# Side chains at the interface of a minibinder for isopentenyl-diphosphate delta-isomerase

The target was isopentenyl-diphosphate delta-isomerase: MSNKEMILLVDQDDREIGYGEKAEVHKKGIFHRAFSIFIFNSKGELLLQKREKSKYHSPSLWTNTCCSHQRMGEDLNEAAHRRLKEELGFDTELEEIFKFSYDIEFNEDLHENEYDHVFIGKYDGDVTINPKEIEESKWMDLKELNKDIKEFPKRYTYWFKLSIGRVIEHVS

The starting minibinder was: NEEIRRRQRAAAERILEKLGKNVKGLGKKGRNVMALVESFIGFSFENIDDDDTDAEVDAKLAEIEDDALKFQEAEIEEALAQ

The predicted pose of the binder on its target:
Amino acid sequence: MSNKEMILLVDQDDREIGYGEKAEVHKKGIFHRAFSIFIFNSKGELLLQKREKSKYHSPSLWTNTCCSHQRMGEDLNEAAHRRLKEELGFDTELEEIFKFSYDIEFNEDLHENEYDHVFIGKYDGDVTINPKEIEESKWMDLKELNKDIKEFPKRYTYWFKLSIGRVIEHVS
Amino acid sequence: NEEIRRRQRAAAERILEKLGKNVKGLGKKGRNVMALVESFIGFSFENIDDDDTDAEVDAKLAEIEDDALKFQEAEIEEALAQ
Repeated sequence: MSNKEMILLVDQDDREIGYGEKAEVHKKGIFHRAFSIFIFNSKGELLLQKREKSKYHSPSLWTNTCCSHQRMGEDLNEAAHRRLKEELGFDTELEEIFKFSYDIEFNEDLHENEYDHVFIGKYDGDVTINPKEIEESKWMDLKELNKDIKEFPKRYTYWFKLSIGRVIEHVS
Repeated sequence: NEEIRRRQRAAAERILEKLGKNVKGLGKKGRNVMALVESFIGFSFENIDDDDTDAEVDAKLAEIEDDALKFQEAEIEEALAQ
């Protein structure tokens, strides 16, 4: 029990209703809470990560700055700051700007059904990636990103493509 | 901006109509597909210049819709199949 990674289950109103084992939750598509972080620098570039190749979900794809789940007993804001630091070596002020849900089957062993909380932040310093989590990171100009997503959409995670338009609308 | 958001949703609806896709009545899957198309359009609005006239905005929006038909059809079909 205590050695399994547990993630927070929620109802449709984002009320906490229990915990599920991460692999089973994603195999069966059980509805759960998650968060996504988008960090911009003063030039308006977005910090992207390329997910490490052995990751459980969407290995080797480019995505927003950081996304993850809260631990048992951890509140959402604490989890967002912790994971940002663990994955990218920095912390900054974060603002939750919207929430959304999505339900998609990637294959018979991976079904994402999430209530995702979306945060933005600003940071201009050095980034120190955690190579256990991240293969590569880069700051990318939004016009260049738009062009790359159009031409090579399979380079990017589904949730990134689903959320980026609302993020841009908010920060524009 | 609510006007921009309204125009984006209208454009997303036109894109789906032109592709022959009906997402009404599909629940979460339909809403996710609509959000995917809206996200593509919203991201493309980042390229609109503050100095653009209404006519220039309309022209860029039409180009964005054309790009979505050209580049996004396969992704929309995958999302509806899942």

Every structure here is a computed model of binder and target together, and every binding outcome is a prediction drawn from those models.

## The binder's second helix

Our first candidate was N32D+F40Y, and its computed binding went down. In the starting design, binder Asn32 had rested against target Tyr102, and binder Phe40 against target Lys150. The edited binder could not be placed reliably, so we had no new contacts to tell us which edit mattered.

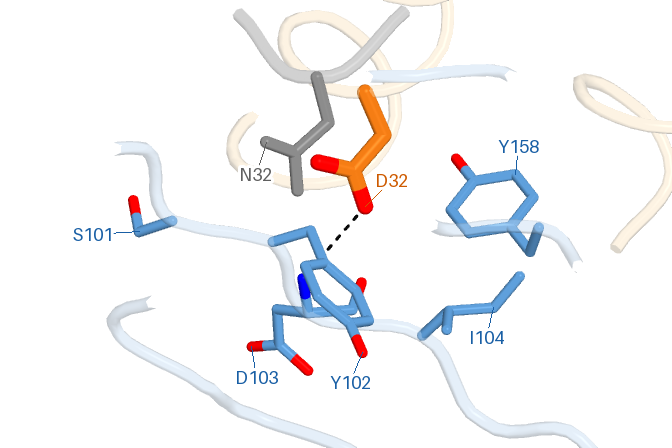
N32D is shown with target Ser101, Tyr102, Asp103, Ile104 and Tyr158, with the old side chain gray, the new one orange and the target's residues blue. Throughout, dashed lines are the polar contacts of just the one model drawn; only those that persist from model to model count as bonds in the text.

With G42L, predicted affinity was far higher. The binder's glycine had only grazed target Gly165 and Ile168, whereas leucine lay against Gly165, Arg166 and Glu169. The added side chain probably covered an open patch of target helix, and leucine also favors a helical backbone more than glycine does. This became the working design.

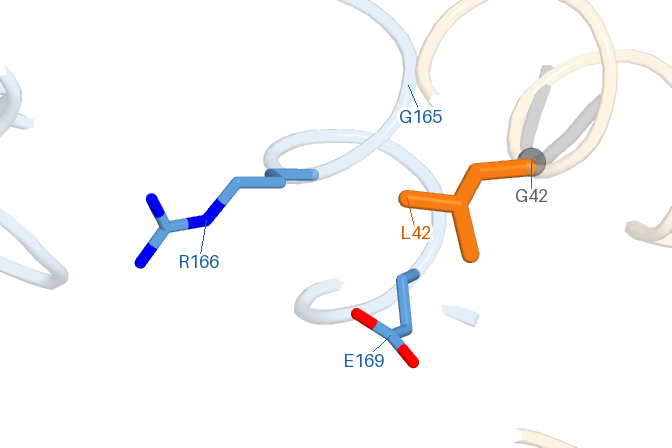
G42L is shown beside target Gly165, Arg166 and Glu169.

L36D+S39K sent computed binding sharply down. Binder Leu36 had leaned on target Lys161 and Leu162, while binder Ser39 had hydrogen-bonded to the target backbone at Lys161, Leu162 and Gly165. No dependable arrangement emerged for this candidate. Burying a charge at 36 or crowding the backbone at 39 could each have been responsible.

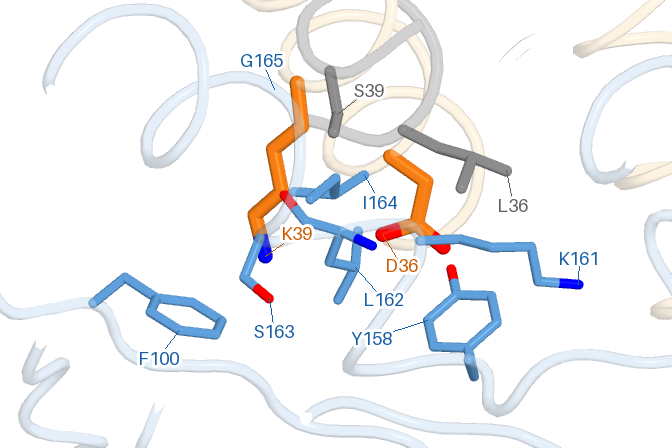
L36D+S39K is laid onto the earlier design's pose, near target Phe100, Tyr158 and Lys161 through Gly165.

Next came F40E+D49E, and computed binding went up by a wide margin. Binder Glu40 lay against target Lys150, as phenylalanine had. In a binder loop, Glu49 formed a salt bridge with target Lys143, where the shorter aspartate had found no steady partner. Binder Ser44 also gained a hydrogen bond to target Asn146. Acids plausibly suited this lysine-bearing surface, though neither edit could be credited alone. Both passed into the working design.

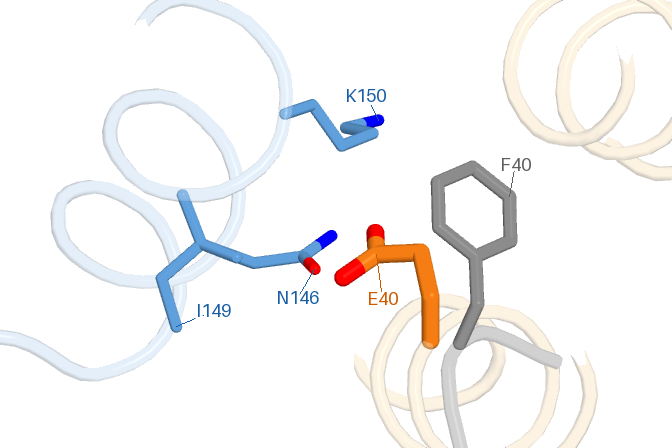
F40E is shown with target Asn146, Ile149 and Lys150.

For K28H+L42F, predicted affinity was much lower. Binder His28 still touched target Asp103, but without lysine's salt bridge. Binder Phe42 reached target Glu169 as well as Gly165, while binder Ser39 lost its packing against target Leu162. The cost may have come from the missing charge, from a rigid ring shifting the helix, or from both.

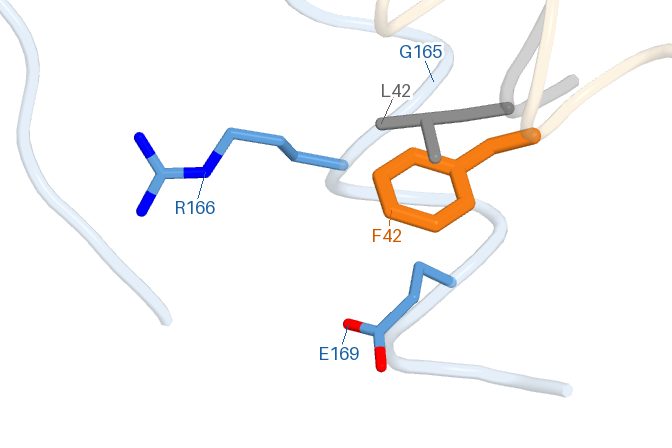
L42F appears alongside target Gly165, Arg166 and Glu169.

## Around target Lys150 and the backbone near Gly165

S39F+E40Y brought computed binding far down. In the working design, Ser39 had bonded to the target backbone and Glu40 had touched target Lys150, but the model of this candidate was too uncertain to read. A ring in the space of a small serine was one plausible cause.

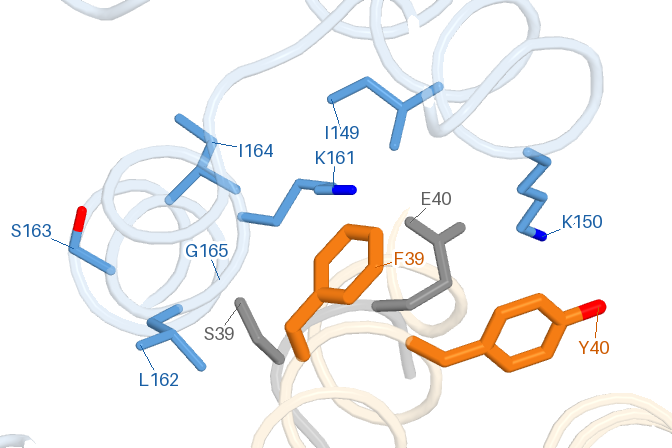
S39F+E40Y is shown with target Ile149, Lys150 and Lys161 through Gly165.

At the same positions, S39N+E40Q left predicted affinity about level. Binder Asn39 took over serine's role, hydrogen-bonding to the target backbone at Leu162, Gly165 and Arg166. Binder Gln40 stayed against target Lys150 and added a hydrogen bond to Asn146. Compact polar chemistry apparently sufficed at 39, and a charge at 40 looked dispensable. The working design stayed as it was.

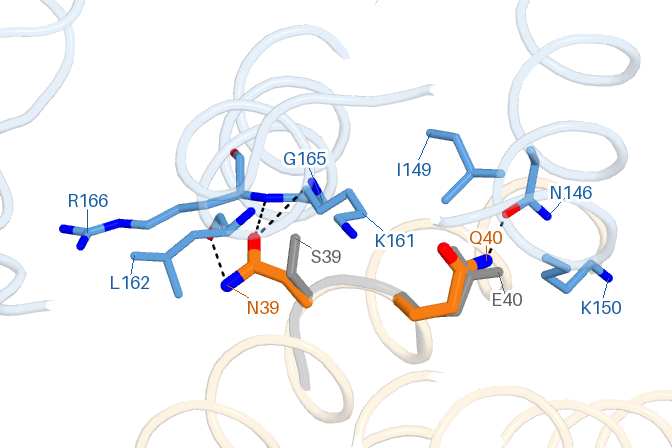
S39N+E40Q is shown among target Asn146, Lys150, Leu162, Gly165 and Arg166.

Computed binding hardly moved with E40D. Binder Asp40 replaced glutamate's packing against target Lys150 with a salt bridge, but binder Asp67 lost its own bridge to that lysine. The lysine seemed simply to have changed partners, and the edit was not kept.

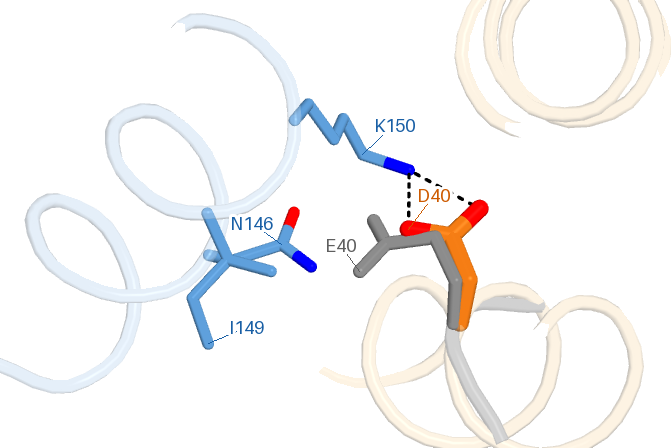
E40D appears beside target Asn146, Ile149 and Lys150.

E40Y+S44N gave much the same predicted affinity as the working design and was set aside. Binder Tyr40 kept the contact with target Lys150, and binder Asn44 hydrogen-bonded to both Asn146 and Lys150, where serine had reached only Asn146. Binder Asp67 let go of that lysine, perhaps offsetting the gain. Tyrosine could thus be tolerated at 40, which cast suspicion on its earlier companions, N32D and S39F.

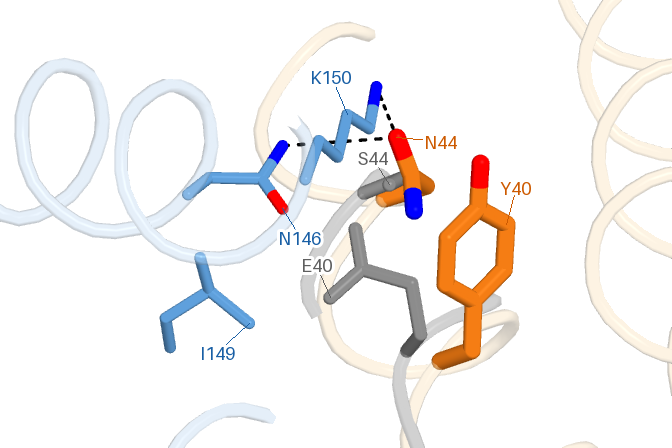
E40Y+S44N is shown with target Asn146, Ile149 and Lys150.

After L42K, computed binding was essentially unchanged. The binder's lysine covered target Gly165, as leucine had, and added a salt bridge to Glu169. Its long hydrocarbon stem probably stood in for leucine, while an exposed ion pair often earns little in water. The working design kept Leu42.

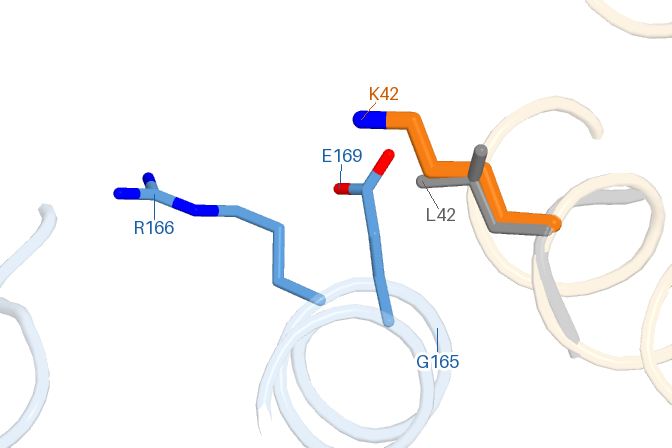
L42K is shown near target Gly165, Arg166 and Glu169.

The single edit S39L made predicted affinity far lower, and the binder no longer had a reliable placement. Leucine's side chain cannot make the hydrogen bonds that serine had made to the target backbone, and it needs more room. Since the similarly sized asparagine had been tolerated, lost polarity seemed a better explanation than size alone.

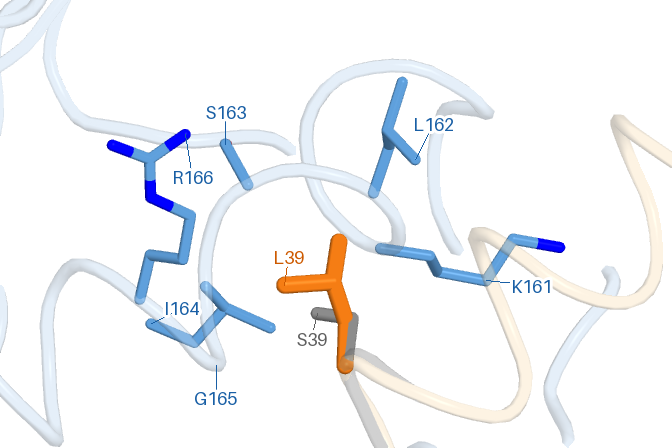
S39L is overlaid on the earlier design's pose, beside target Lys161 through Arg166.

With Q8V+E40H, computed binding went down steeply. Binder position 8, in the first helix, had no lasting target contact before or after, and binder His40 still touched target Lys150. Elsewhere, binder Glu49 lost its bridge to target Lys143, and binder Arg5 paired with target Glu169 while approaching the like-charged Arg166. These shifts suggested a change in seating, but did not identify the edit responsible.

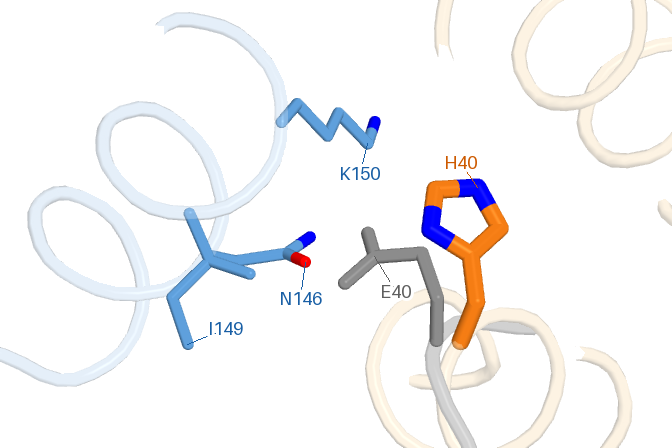
E40H appears with target Asn146, Ile149 and Lys150.

## The target surface from Leu142 to Lys154

Predicted affinity was higher for E46L+E49R. Binder Glu46 had hydrogen-bonded to target Ser172; leucine instead settled against target Leu142, Lys143 and Ile168. Binder Arg49 gave up glutamate's salt bridge to Lys143 and found no steady replacement. Hydrophobic packing at 46 was therefore the likelier source of the gain, although the edits were not tested separately. Both entered the working design.

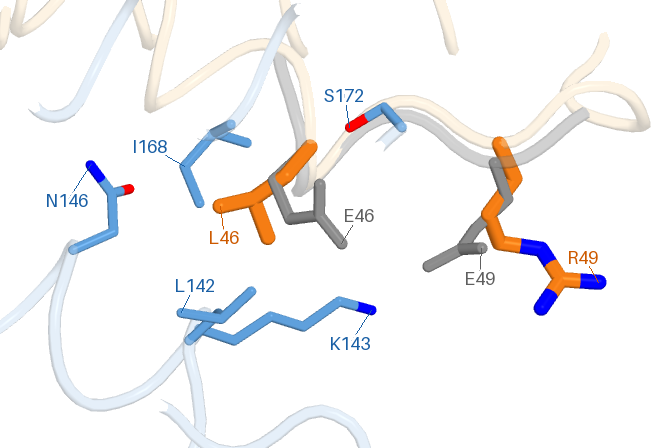
E46L+E49R is shown with target Leu142, Lys143, Asn146, Ile168 and Ser172.

In the binder's third helix, E75R+E78D held computed binding roughly steady. Binder Arg75 touched target Pro153 in place of glutamate's salt bridge to Lys161, while binder Asp78 preserved the bridge to target Lys154. The lost ion pair was apparently either modest in value or made up by new packing. Neither edit was carried forward.

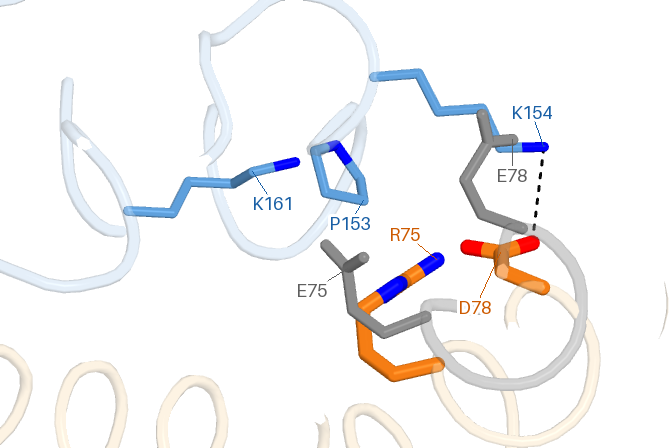
E75R+E78D appears near target Pro153, Lys154 and Lys161.

F43L+S44G had lower predicted affinity. Binder Phe43 had spanned a largely hydrophobic patch of target Leu142, Leu145, Asn146, Ile149, Ile164 and Ile168, of which leucine reached only Asn146 and Ile164. Binder Gly44, meanwhile, lacked serine's hydrogen bond to Asn146. An underfilled patch, the missing bond and a more flexible helix could all have contributed.

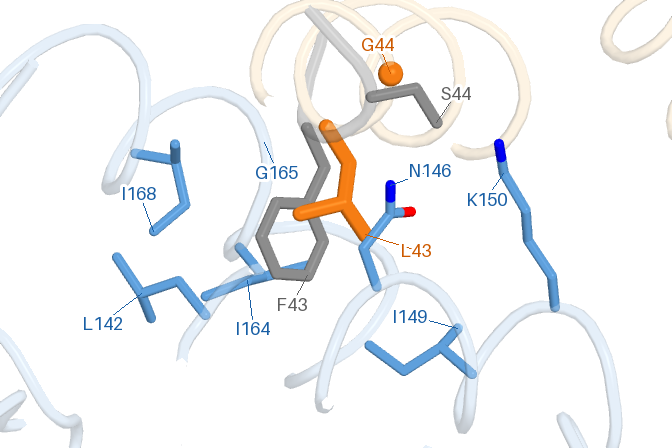
F43L+S44G is shown among target Leu142, Asn146, Ile149, Ile164 and Ile168.

## Target Leu162, Tyr158 and the neighboring strand

For A35D+E40Y, computed binding went down a long way. Binder position 35 only brushed target Leu162, whether as alanine or aspartate. Binder Tyr40 stayed against target Lys150 but lacked the hydrogen bond that Glu40 made to Asn146 in the working design. These contacts did not explain so large a drop. Given the earlier tolerance of tyrosine, I suspected the aspartate, a poor helix former carrying a charge near a hydrophobic side chain.

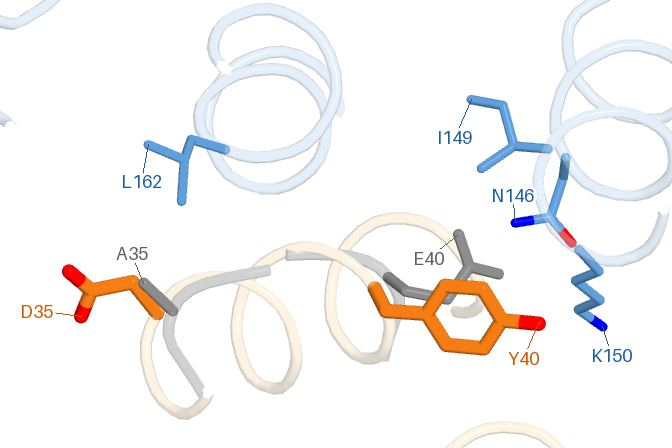
A35D+E40Y is shown with target Asn146, Ile149, Lys150 and Leu162.

With K28Q+L36Q, predicted affinity came out lower. Binder Lys28 had formed salt bridges with Asp103 and Glu105 on the target strand, whereas glutamine scarcely reached Asp103. Binder Gln36 gained a hydrogen bond to the backbone of target Tyr158 but lost leucine's contact with Leu162. The new bond apparently could not repay the lost charge pairing and hydrophobic contact.

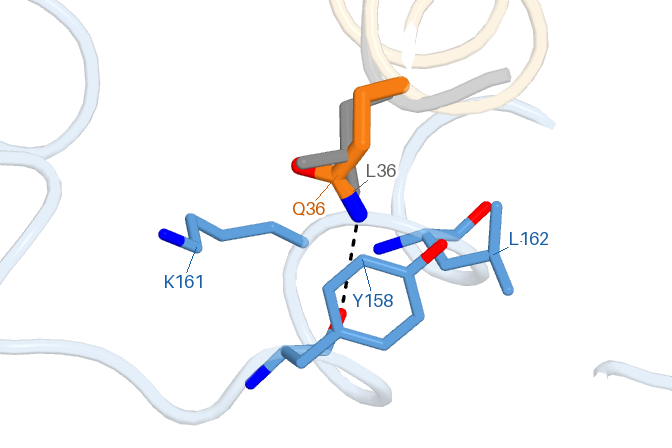
L36Q appears beside target Tyr158, Lys161 and Leu162.

## The interface as a whole

The best candidate overall differed from the start by F40E+G42L+E46L+D49R, and its predicted affinity was far higher, with a confidently modeled interface.

Its sequence was: NEEIRRRQRAAAERILEKLGKNVKGLGKKGRNVMALVESEILFSFLNIRDDDTDAEVDAKLAEIEDDALKFQEAEIEEALAQ

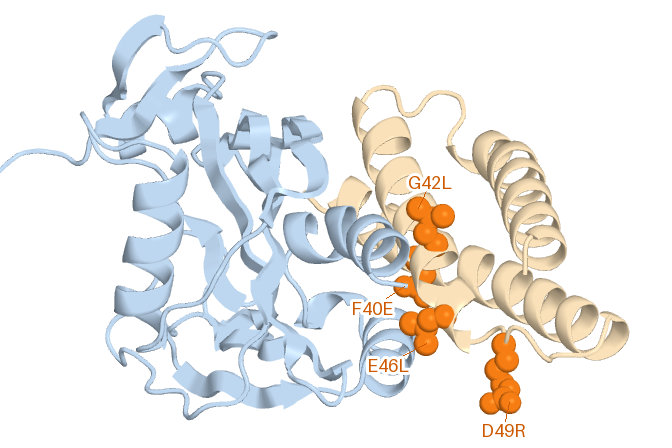
The whole final complex is shown with the target pale blue, the binder pale orange and the side chains that differ from the start as orange spheres.

So what did this target want? The predictions favored an interface carried by the binder's second helix, with hydrophobic side chains along one face: Leu36 against target Leu162, the large Phe43 across the patch around Ile149 and Ile164, and Leu46 against Leu142 and Ile168. At binder position 42, they favored leucine or lysine covering target Gly165. At 39, they favored a compact polar residue, serine or asparagine, able to hydrogen-bond to the target backbone.

Around that core, the favored designs kept binder Lys28 facing the target's acidic strand, along with binder Asn32 and a hydrogen-bonding side chain at 44. Binder position 40 accepted glutamate or aspartate and, alongside other edits, glutamine or tyrosine, while the salt bridges from 49 and 75 appeared negotiable.

The clearest things to avoid in the binder were glycine at 42 and leucine at 39. Less directly, because the evidence came from paired edits, the predictions also argued against other bulky residues at 39, acids at 32 or 35, polar residues at 36, a ring at 42, a smaller side chain at 43, losing the charge at 28, and combining Val8 with His40.